The target is a Pseudomonas protein containing an antitoxin Xre/MbcA/ParS-like toxin-binding domain: MRQLEDTRKPKVLPAETFWREMAFYESGPGLWKAIHVGLSAVFFFRMATLLGLREGALAEMLSIKLSMRRRWSKSGQMSRTESDLLYRIAEVFRDSLSLFEGDVSSAIMWLRTPATALNQIQPAALLTTHVGINLVKAHIGRIEHGVVG

The starting binder is a nanobody: DVQLVESGGGSVQAGGSLRLSCAASGKTLRGYSYGWFRQAPGKEREGVAAGRGVDGNTYYADSVKGRFTVSLDNAENTVYLQMNSLKPEDTALYYCAAGGFMPGNLLAPEQYDYWGQGTQVTVSS

Computed backbone of the complex, before any changes:
Amino acid sequence: MRQLEDTRKPKVLPAETFWREMAFYESGPGLWKAIHVGLSAVFFFRMATLLGLREGALAEMLSIKLSMRRRWSKSGQMSRTESDLLYRIAEVFRDSLSLFEGDVSSAIMWLRTPATALNQIQPAALLTTHVGINLVKAHIGRIEHGVVG
Amino acid sequence: DVQLVESGGGSVQAGGSLRLSCAASGKTLRGYSYGWFRQAPGKEREGVAAGRGVDGNTYYADSVKGRFTVSLDNAENTVYLQMNSLKPEDTALYYCAAGGFMPGNLLAPEQYDYWGQGTQVTVSS
């Protein structure tokens, strides 16, 4: 038996390439302007694609209702507030990829698994507010720097 | 790819203790699930003890609970299995394994991508 010769590997998206693959700003005044104008549904579609998820699965993970996604498609863009939050959610996805050295399936699975450090709440469930996003980012930071728990 | 090398096996009398080590190279195990598995002659490989680096949760087969402890040393990138109160039925070839993040019980060998070559543990009565 030669399990070590199995060449099937998880999809890999290194965190340092995330914004390049999103074809989107990582920082600077261009980012501020893009958020102010509003993100398009293309941002959401591209993020889902990079994470290996159907748009519906990503929406379910983030508690984004179908009516909201239909509004984005009809209007052509998200509100400023929606755009600001979704960009920060994308930052969490990037940070979780760094945690798992780019292993996309591991990062997604971790985000959907209740965490003891977060009172048995899934990290993805906290991404509905900026406070929740801060909690997840801080937790990833503690793991990255050798403090587990 | 991840390379796993086990060590610390040997022969011991019943009631004794051994500590197995699994040194990992190629990638840090911090983001991985890791486990110890064993296979006695003529038997299927079974999960013994496992954990996840990201949350510190550990899982044990009923037959070893209270006697075995699994741990990860991030600085050494090494997984340990402390085996106490050893019994003749613990005699087996012990394997270290690692894989991506896995929710739930980690004692299923088919979920792991990387395996070591094994280290023999023999417990005499």
């Amino acid at each position: 038996m030669r399990q070590l010769e199995d060449t099937r590997k998880p999809k890999v998206l290194p965190a340092e390439t995330f914004w390049r693959e999103m074809a989107f700003y990582e920082s600077g005044p261009g980012l501020w302007k893009a958020i102010h104008v509003g993100l398009s549904a293309v941002f959401f579609f591209r993020m889902a694609t990079l994470l290996g998820l159907r748009e519906g699965a990503l929406a379910e993970m983030l508690s984004i209702k179908l009516s909201m996604r239909r509004r984005w498609s009809k209007s052509g863009q998200m509100s400023r507030t929606e755009s600001d939050l979704l960009y920060r959610i994308a930052e969490v996805f990037r940070d979780s990829l760094s945690l798992f050295e780019g292993d996309v399936s591991s990062a997604i699975m971790w985000l959907r698994t209740p965490a003891t450090a977060l009172n048995q709440i899934q990290p993805a469930a906290l991404l509905t507010t900026h406070v929740g996003i801060n909690l997840v980012k801080a937790h990833i930071g503690r793991i990255e720097h050798g403090v587990v728990g | 790819d991840v390379q796993l090398v086990e060590s610390g096996g040997g022969s011991v009398q019943a009631g004794g203790s051994l500590r197995l080590s699994c040194a990992a190279s190629g990638k840090t195990l911090r983001g991985y699930s890791y486990g110890w598995f064993r296979q006695a002659p003529g038997k299927e490989r079974e999960g013994v003890a496992a954990g996840r680096g990201v949350d510190g949760n550990t899982y044990y087969a009923d037959s070893v609970k209270g006697r075995f402890t699994v741990s990860l040393d991030n600085a050494e990138n090494t997984v340990y299995l402390q085996m106490n109160s050893l019994k003749p039925e613990d005699t087996a070839l012990y394997y270290c394994a690692a894989g991506g993040f896995m929710p739930g019980n980690l004692l299923a060998p088919e979920q792991y991508d990387y395996w070591g070559q094994g280290t023999q543990v023999t417990v005499s009565s």

The site combines hydrophobic helix residues (Leu99, Phe100, Met109, Trp110, Ile143) with acidic Glu101, Asp103 and Glu144. The nanobody initially meets the hydrophobic patch through Arg30 in CDR1, Val54 in CDR2, and Phe101 and Pro103 in CDR3. Numbering is sequential along each chain. All structures and binding effects are computed rather than measured.

Does histidine in place of the binder's Lys27, with tyrosine in place of Phe101, improve affinity?

Prediction: No, affinity drops. Lys27 only grazes target Glu101, whereas Phe101 nestles against target Phe100, Ser106, Met109, Trp110 and Thr113. The variant cannot be placed reliably, and neither swap is kept.

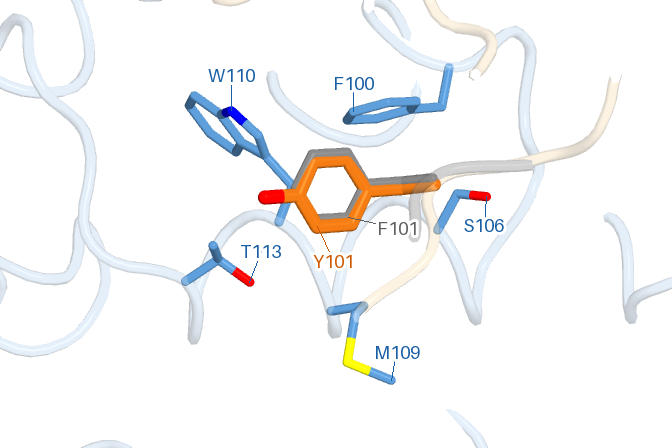
Tyrosine (orange) in place of Phe101 (gray), overlaid on the earlier pose, with target Phe100, Met109 and Trp110 (blue). The close-ups each come from a single predicted structure, whose polar contacts are dashed; the text follows the consensus of the predictions, so the two can differ.

Does threonine in place of Asp55, with tyrosine in place of Phe101, make the binder stick better?

Prediction: No, binding worsens, and the pose is uncertain. Asp55 in CDR2 has no stable contact to lose. Suspicion falls on tyrosine's added hydroxyl, though neither step isolates it.

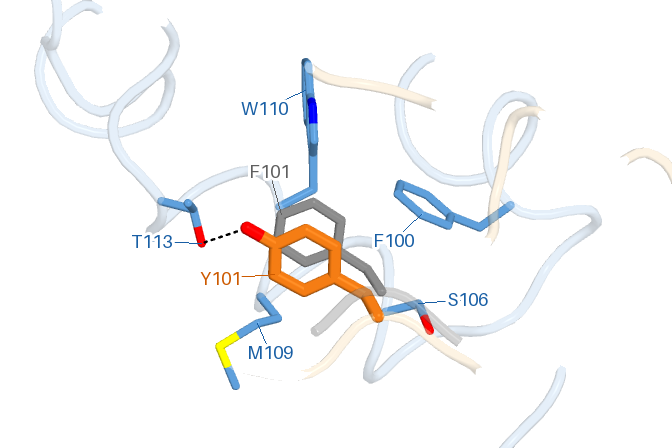
Tyrosine in place of Phe101, beside target Phe100, Met109 and Trp110.

How do tyrosine in place of the binder's Val54 and isoleucine in place of Gly100 affect binding strength?

Prediction: It decreases, with no dependable pose. Val54 fits against target Leu99, Phe100, Trp110 and Ile143, where a ring may be too large. Gly100 skims target Asp103 and Ser106, polar neighbours that may suit isoleucine poorly.

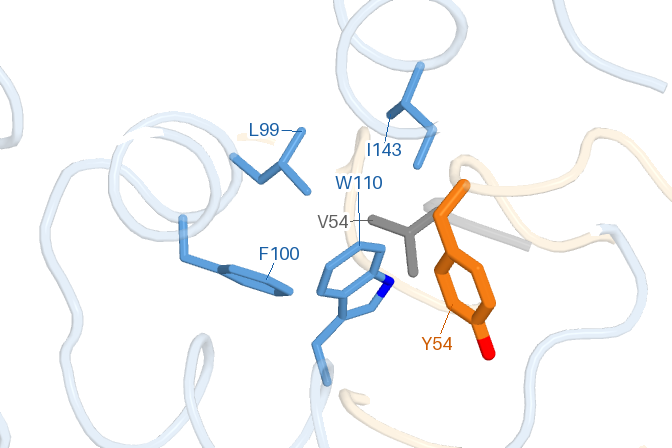
Tyrosine in place of Val54, beside target Leu99, Phe100, Trp110 and Ile143.

Is affinity improved by arginine in place of the binder's Lys27 and alanine in place of Gly53?

Prediction: No, it falls. Lys27 hardly reaches target Glu101, Gly53 has no lasting contact, and the variant's placement is unclear, so the contacts offer no explanation.

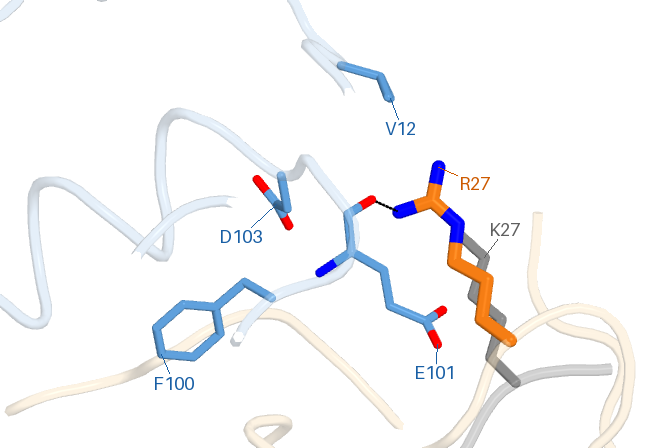
Arginine in place of Lys27, near target Glu101 and Asp103.

Does histidine in place of Lys27, alone, help the binder stick?

Prediction: No, binding weakens, without a reliable pose. Losing a positive charge near target Glu101 is an incomplete explanation, since the arginine variant retains it and also fares worse. The starting nanobody remains the best design so far.

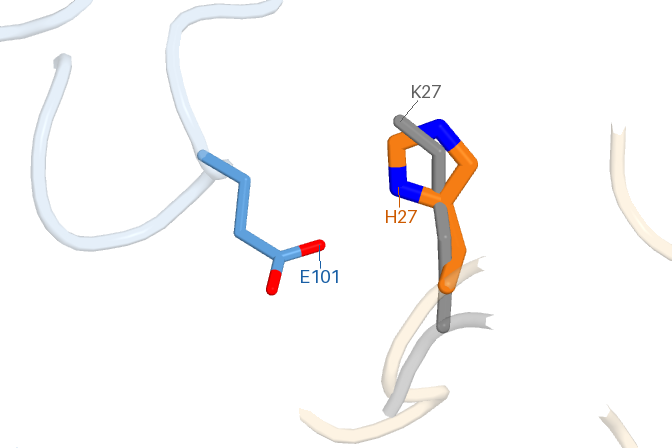
Histidine in place of Lys27, beside target Glu101.

What is the impact of arginine in place of the binder's Gly100 and tyrosine in place of Phe101?

Prediction: Binding strength increases, and both swaps are kept. Where glycine makes little contact, Arg100 forms a salt bridge with target Asp103, hydrogen-bonds to Ser105 and rests on Pro10. Tyr101 still meets target Phe100, Met109 and Trp110 but loses the backbone hydrogen bond to Ser106. The pose shifts, and binder Arg30 gains a hydrogen bond to target Ser98's backbone. The new charge pairing plausibly helps, though it is not tested alone.

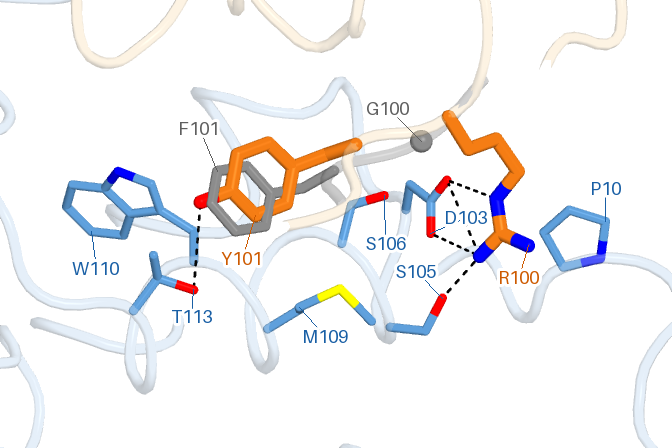
Arginine and tyrosine in place of Gly100 and Phe101, with target Pro10, Asp103, Ser105 and Trp110.

Does arginine in place of the binder's Thr28 improve affinity?

Prediction: Yes, affinity improves, and the swap stays. Threonine merely brushes target Glu101, while Arg28 lies against it and makes a backbone hydrogen bond. A long, positive side chain probably suits this acidic neighbourhood.

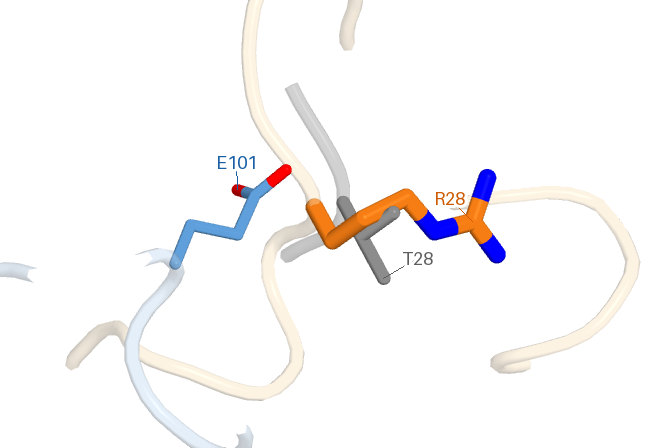
Arginine in place of Thr28, beside target Glu101.

Does the binder hold better with leucine in place of Gly31 and glycine in place of Tyr101?

Prediction: No, binding is far worse, and no clear pose emerges. Glycine removes the ring lying against target Phe100, Ser106, Met109 and Trp110. Leucine may also crowd target Leu99 and Phe100, which Gly31 just reaches.

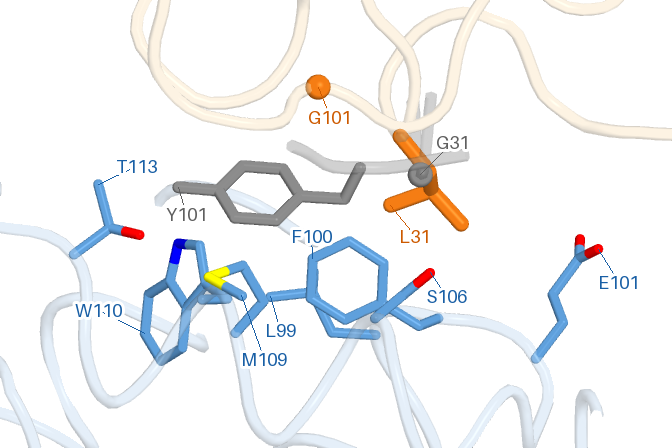
Leucine and glycine in place of Gly31 and Tyr101, with target Leu99, Phe100, Met109 and Trp110.

What does arginine in place of the binder's Tyr101 do to binding strength?

Prediction: It decreases sharply, leaving the pose unresolved. A flexible, charged side chain is probably a poor substitute for a ring against target Phe100, Met109 and Trp110.

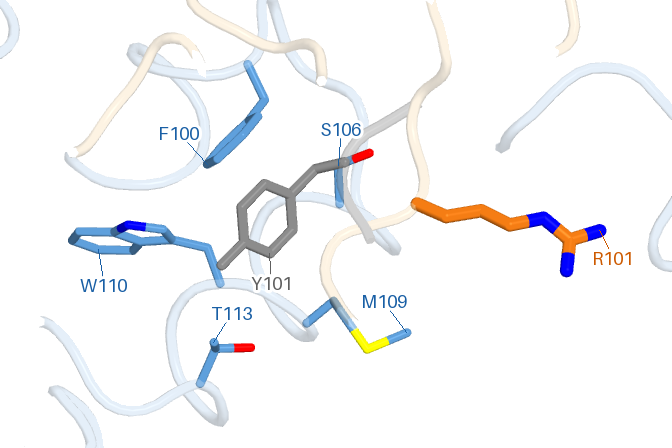
Arginine in place of Tyr101, overlaid on the earlier pose beside target Phe100, Met109 and Trp110.

Does affinity rise with histidine in place of the binder's Lys27 and phenylalanine in place of Met102?

Prediction: Yes, it rises, and both swaps carry forward. In a shifted pose, His27 presses against target Glu101 and hydrogen-bonds to it, improving on lysine's glancing contact. Phe102 grazes target Met109, whereas methionine has no steady partner. Since histidine alone hurts the starting design, the difference may lie in Phe102 or the intervening swaps.

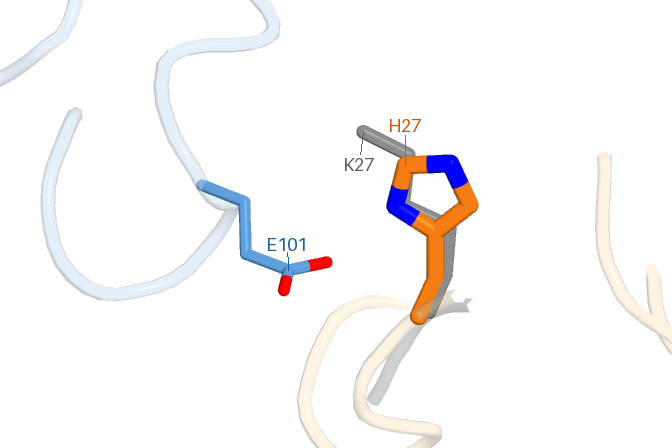
Histidine in place of Lys27, next to target Glu101.

Do tyrosine in place of His27 and proline in place of Gly56 make the binder stick better?

Prediction: No, binding is much worse. Tyr27 still touches target Glu101, but its hydrogen bond goes to target Phe100's backbone. Pro56 gains contact with target Val148, while binder Arg30 loses target Leu99. These changes hardly explain so large a drop; proline may strain CDR2.

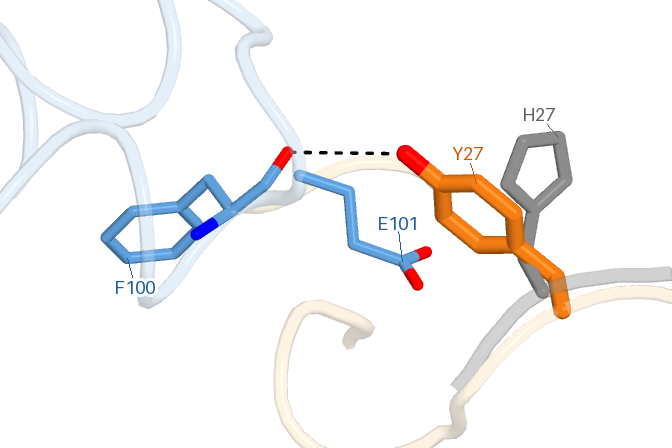
Tyrosine in place of His27, beside target Phe100 and Glu101.

How does binding respond to aspartate in place of the binder's Arg30 and arginine in place of Phe102?

Prediction: It weakens greatly, with no trustworthy pose. Arg30 bonds to target Ser98's backbone and lies along Leu99, Ile143 and Glu144, the last of which could repel aspartate. Arg102 also brings charge to a position near target Met109.

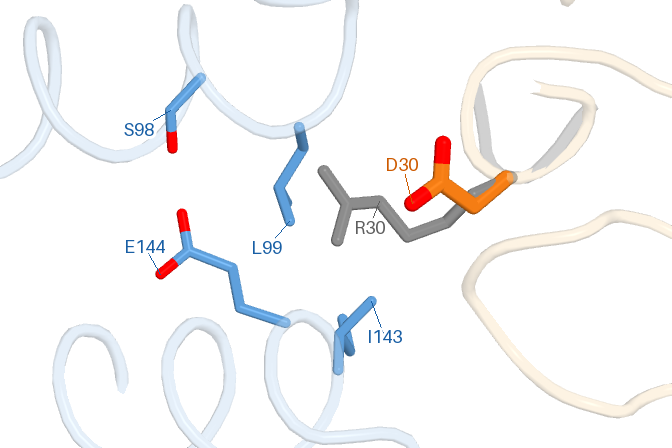
Aspartate in place of Arg30, overlaid on the earlier pose beside target Ser98, Leu99, Ile143 and Glu144.

Do asparagine in place of the binder's Arg28 and methionine in place of Val54 improve affinity?

Prediction: No, it drops steeply, and placement becomes uncertain. Asparagine removes a positive charge beside target Glu101, while methionine may be too long for valine's niche among target Phe100, Trp110 and Ile143.

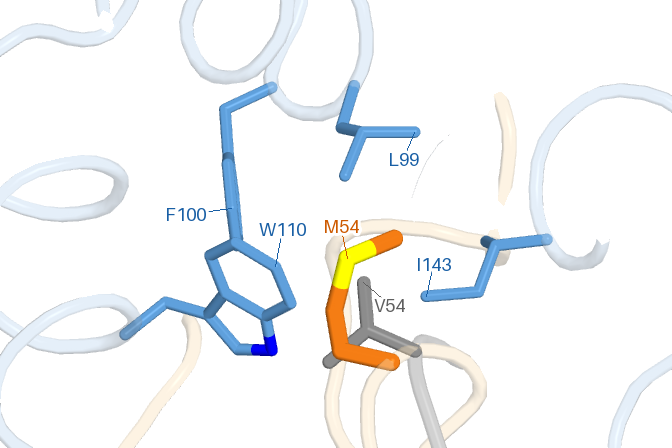
Methionine in place of Val54, beside target Phe100, Trp110 and Ile143.

Does the binder grip better with leucine in place of Arg30 and phenylalanine in place of Tyr101?

Prediction: Yes, binding improves, and both swaps are retained. Of arginine's contacts, Leu30 keeps only target Ile143. Phe101 trades a hydrogen bond to target Thr113 for packing, and stays against Phe100, Met109 and Trp110. As the pose shifts, binder Arg28 takes over the bond to target Ser98's backbone and forms a salt bridge with Glu144. Polar and nonpolar partners seem better matched overall.

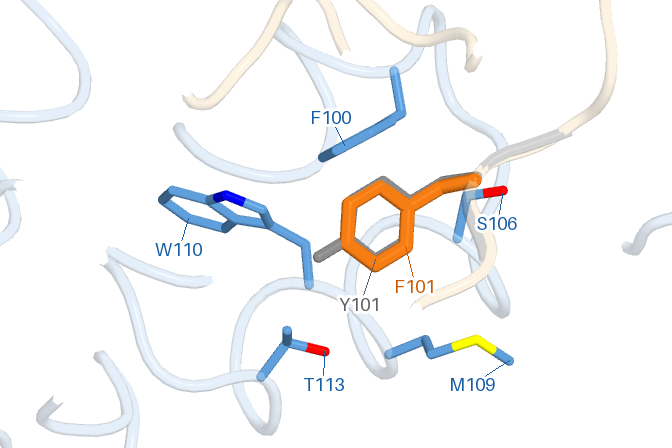
Phenylalanine in place of Tyr101, beside target Phe100, Met109, Trp110 and Thr113.

What is the effect of aspartate in place of the binder's Leu30 and threonine in place of Arg100?

Prediction: Binding strength falls a long way, with no settled pose. Aspartate puts charge where leucine meets target Ile143, and threonine cannot reproduce the salt bridge to target Asp103. Either could be costly.

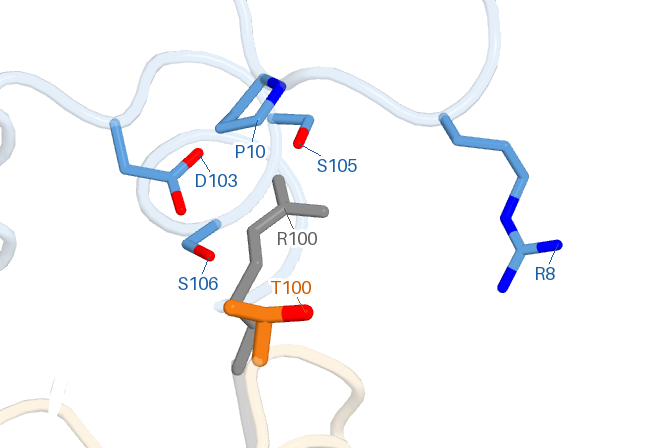
Threonine in place of Arg100, overlaid on the earlier pose beside target Pro10, Asp103 and Ser105.

Is affinity higher with tryptophan in place of the binder's Val54 and lysine in place of Asp55?

Prediction: No, it is far lower, and the pose is doubtful. Tryptophan may overfill valine's space against target Phe100, Trp110 and Ile143, though the charge reversal near target Val148 could also contribute.

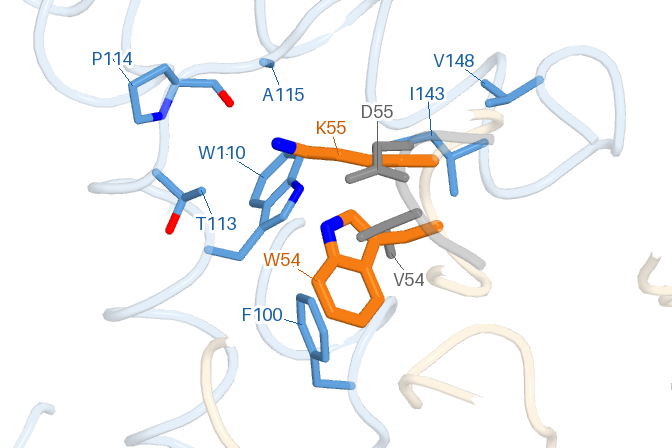
Tryptophan and lysine in place of Val54 and Asp55, overlaid on the earlier pose with target Trp110, Ile143 and Val148.

Do histidine in place of Arg28 and asparagine in place of Gly31 help the binder stick?

Prediction: No, binding is much weaker, with no convincing pose. Histidine probably lacks the reach and charge to link target Ser98, Glu101 and Glu144 as arginine does. Asparagine adds bulk where glycine skirts target Leu99 and Phe100.

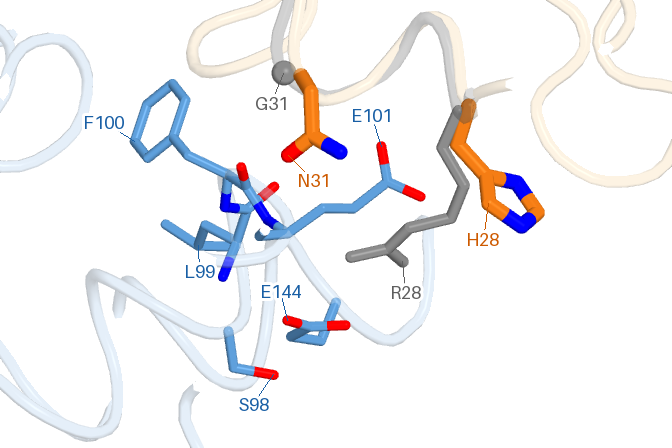
Histidine and asparagine in place of Arg28 and Gly31, overlaid on the earlier pose with target Ser98, Phe100, Glu101 and Glu144.

The best design overall, predicted to bind far better than the start, carries His27, Arg28, Leu30, Arg100 and Phe102, with Phe101 restored: DVQLVESGGGSVQAGGSLRLSCAASGHRLLGYSYGWFRQAPGKEREGVAAGRGVDGNTYYADSVKGRFTVSLDNAENTVYLQMNSLKPEDTALYYCAAGRFFPGNLLAPEQYDYWGQGTQVTVSS

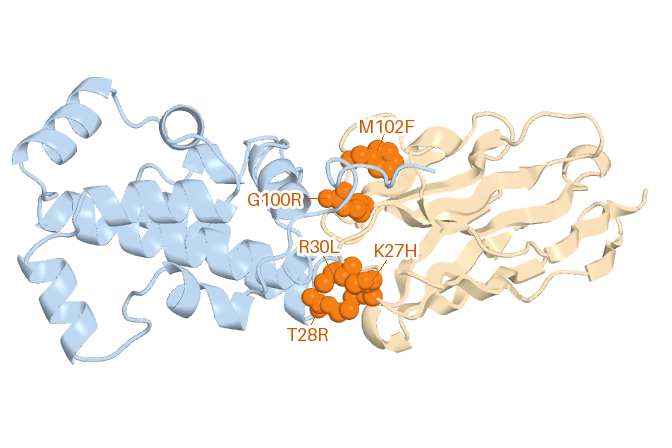
The final complex, with the target pale blue, the binder pale orange and side chains that differ from the start as orange spheres.

The predictions favor a binder that covers the hydrophobic patch and pairs with the acids around it. For the patch, that means an aromatic ring at binder position 101 against target Phe100, Met109 and Trp110, supported by compact Val54, Leu30 on target Ile143 and Pro103 on target Met109. For the acids, it means long, positive side chains, with Arg100 reaching target Asp103 and Arg28 reaching target Glu101 and Glu144. Binder Asn57 and His27 add hydrogen bonds to target Thr116 and Glu101 respectively, although histidine is favored only alongside other swaps.

The predictions disfavor losing the ring at binder position 101, aspartate at 30, shorter replacements for Arg28 or Arg100, extra bulk at 31 or 54, and Tyr27 combined with Pro56. Most of these warnings come from paired swaps, so the blame on any single residue remains an inference.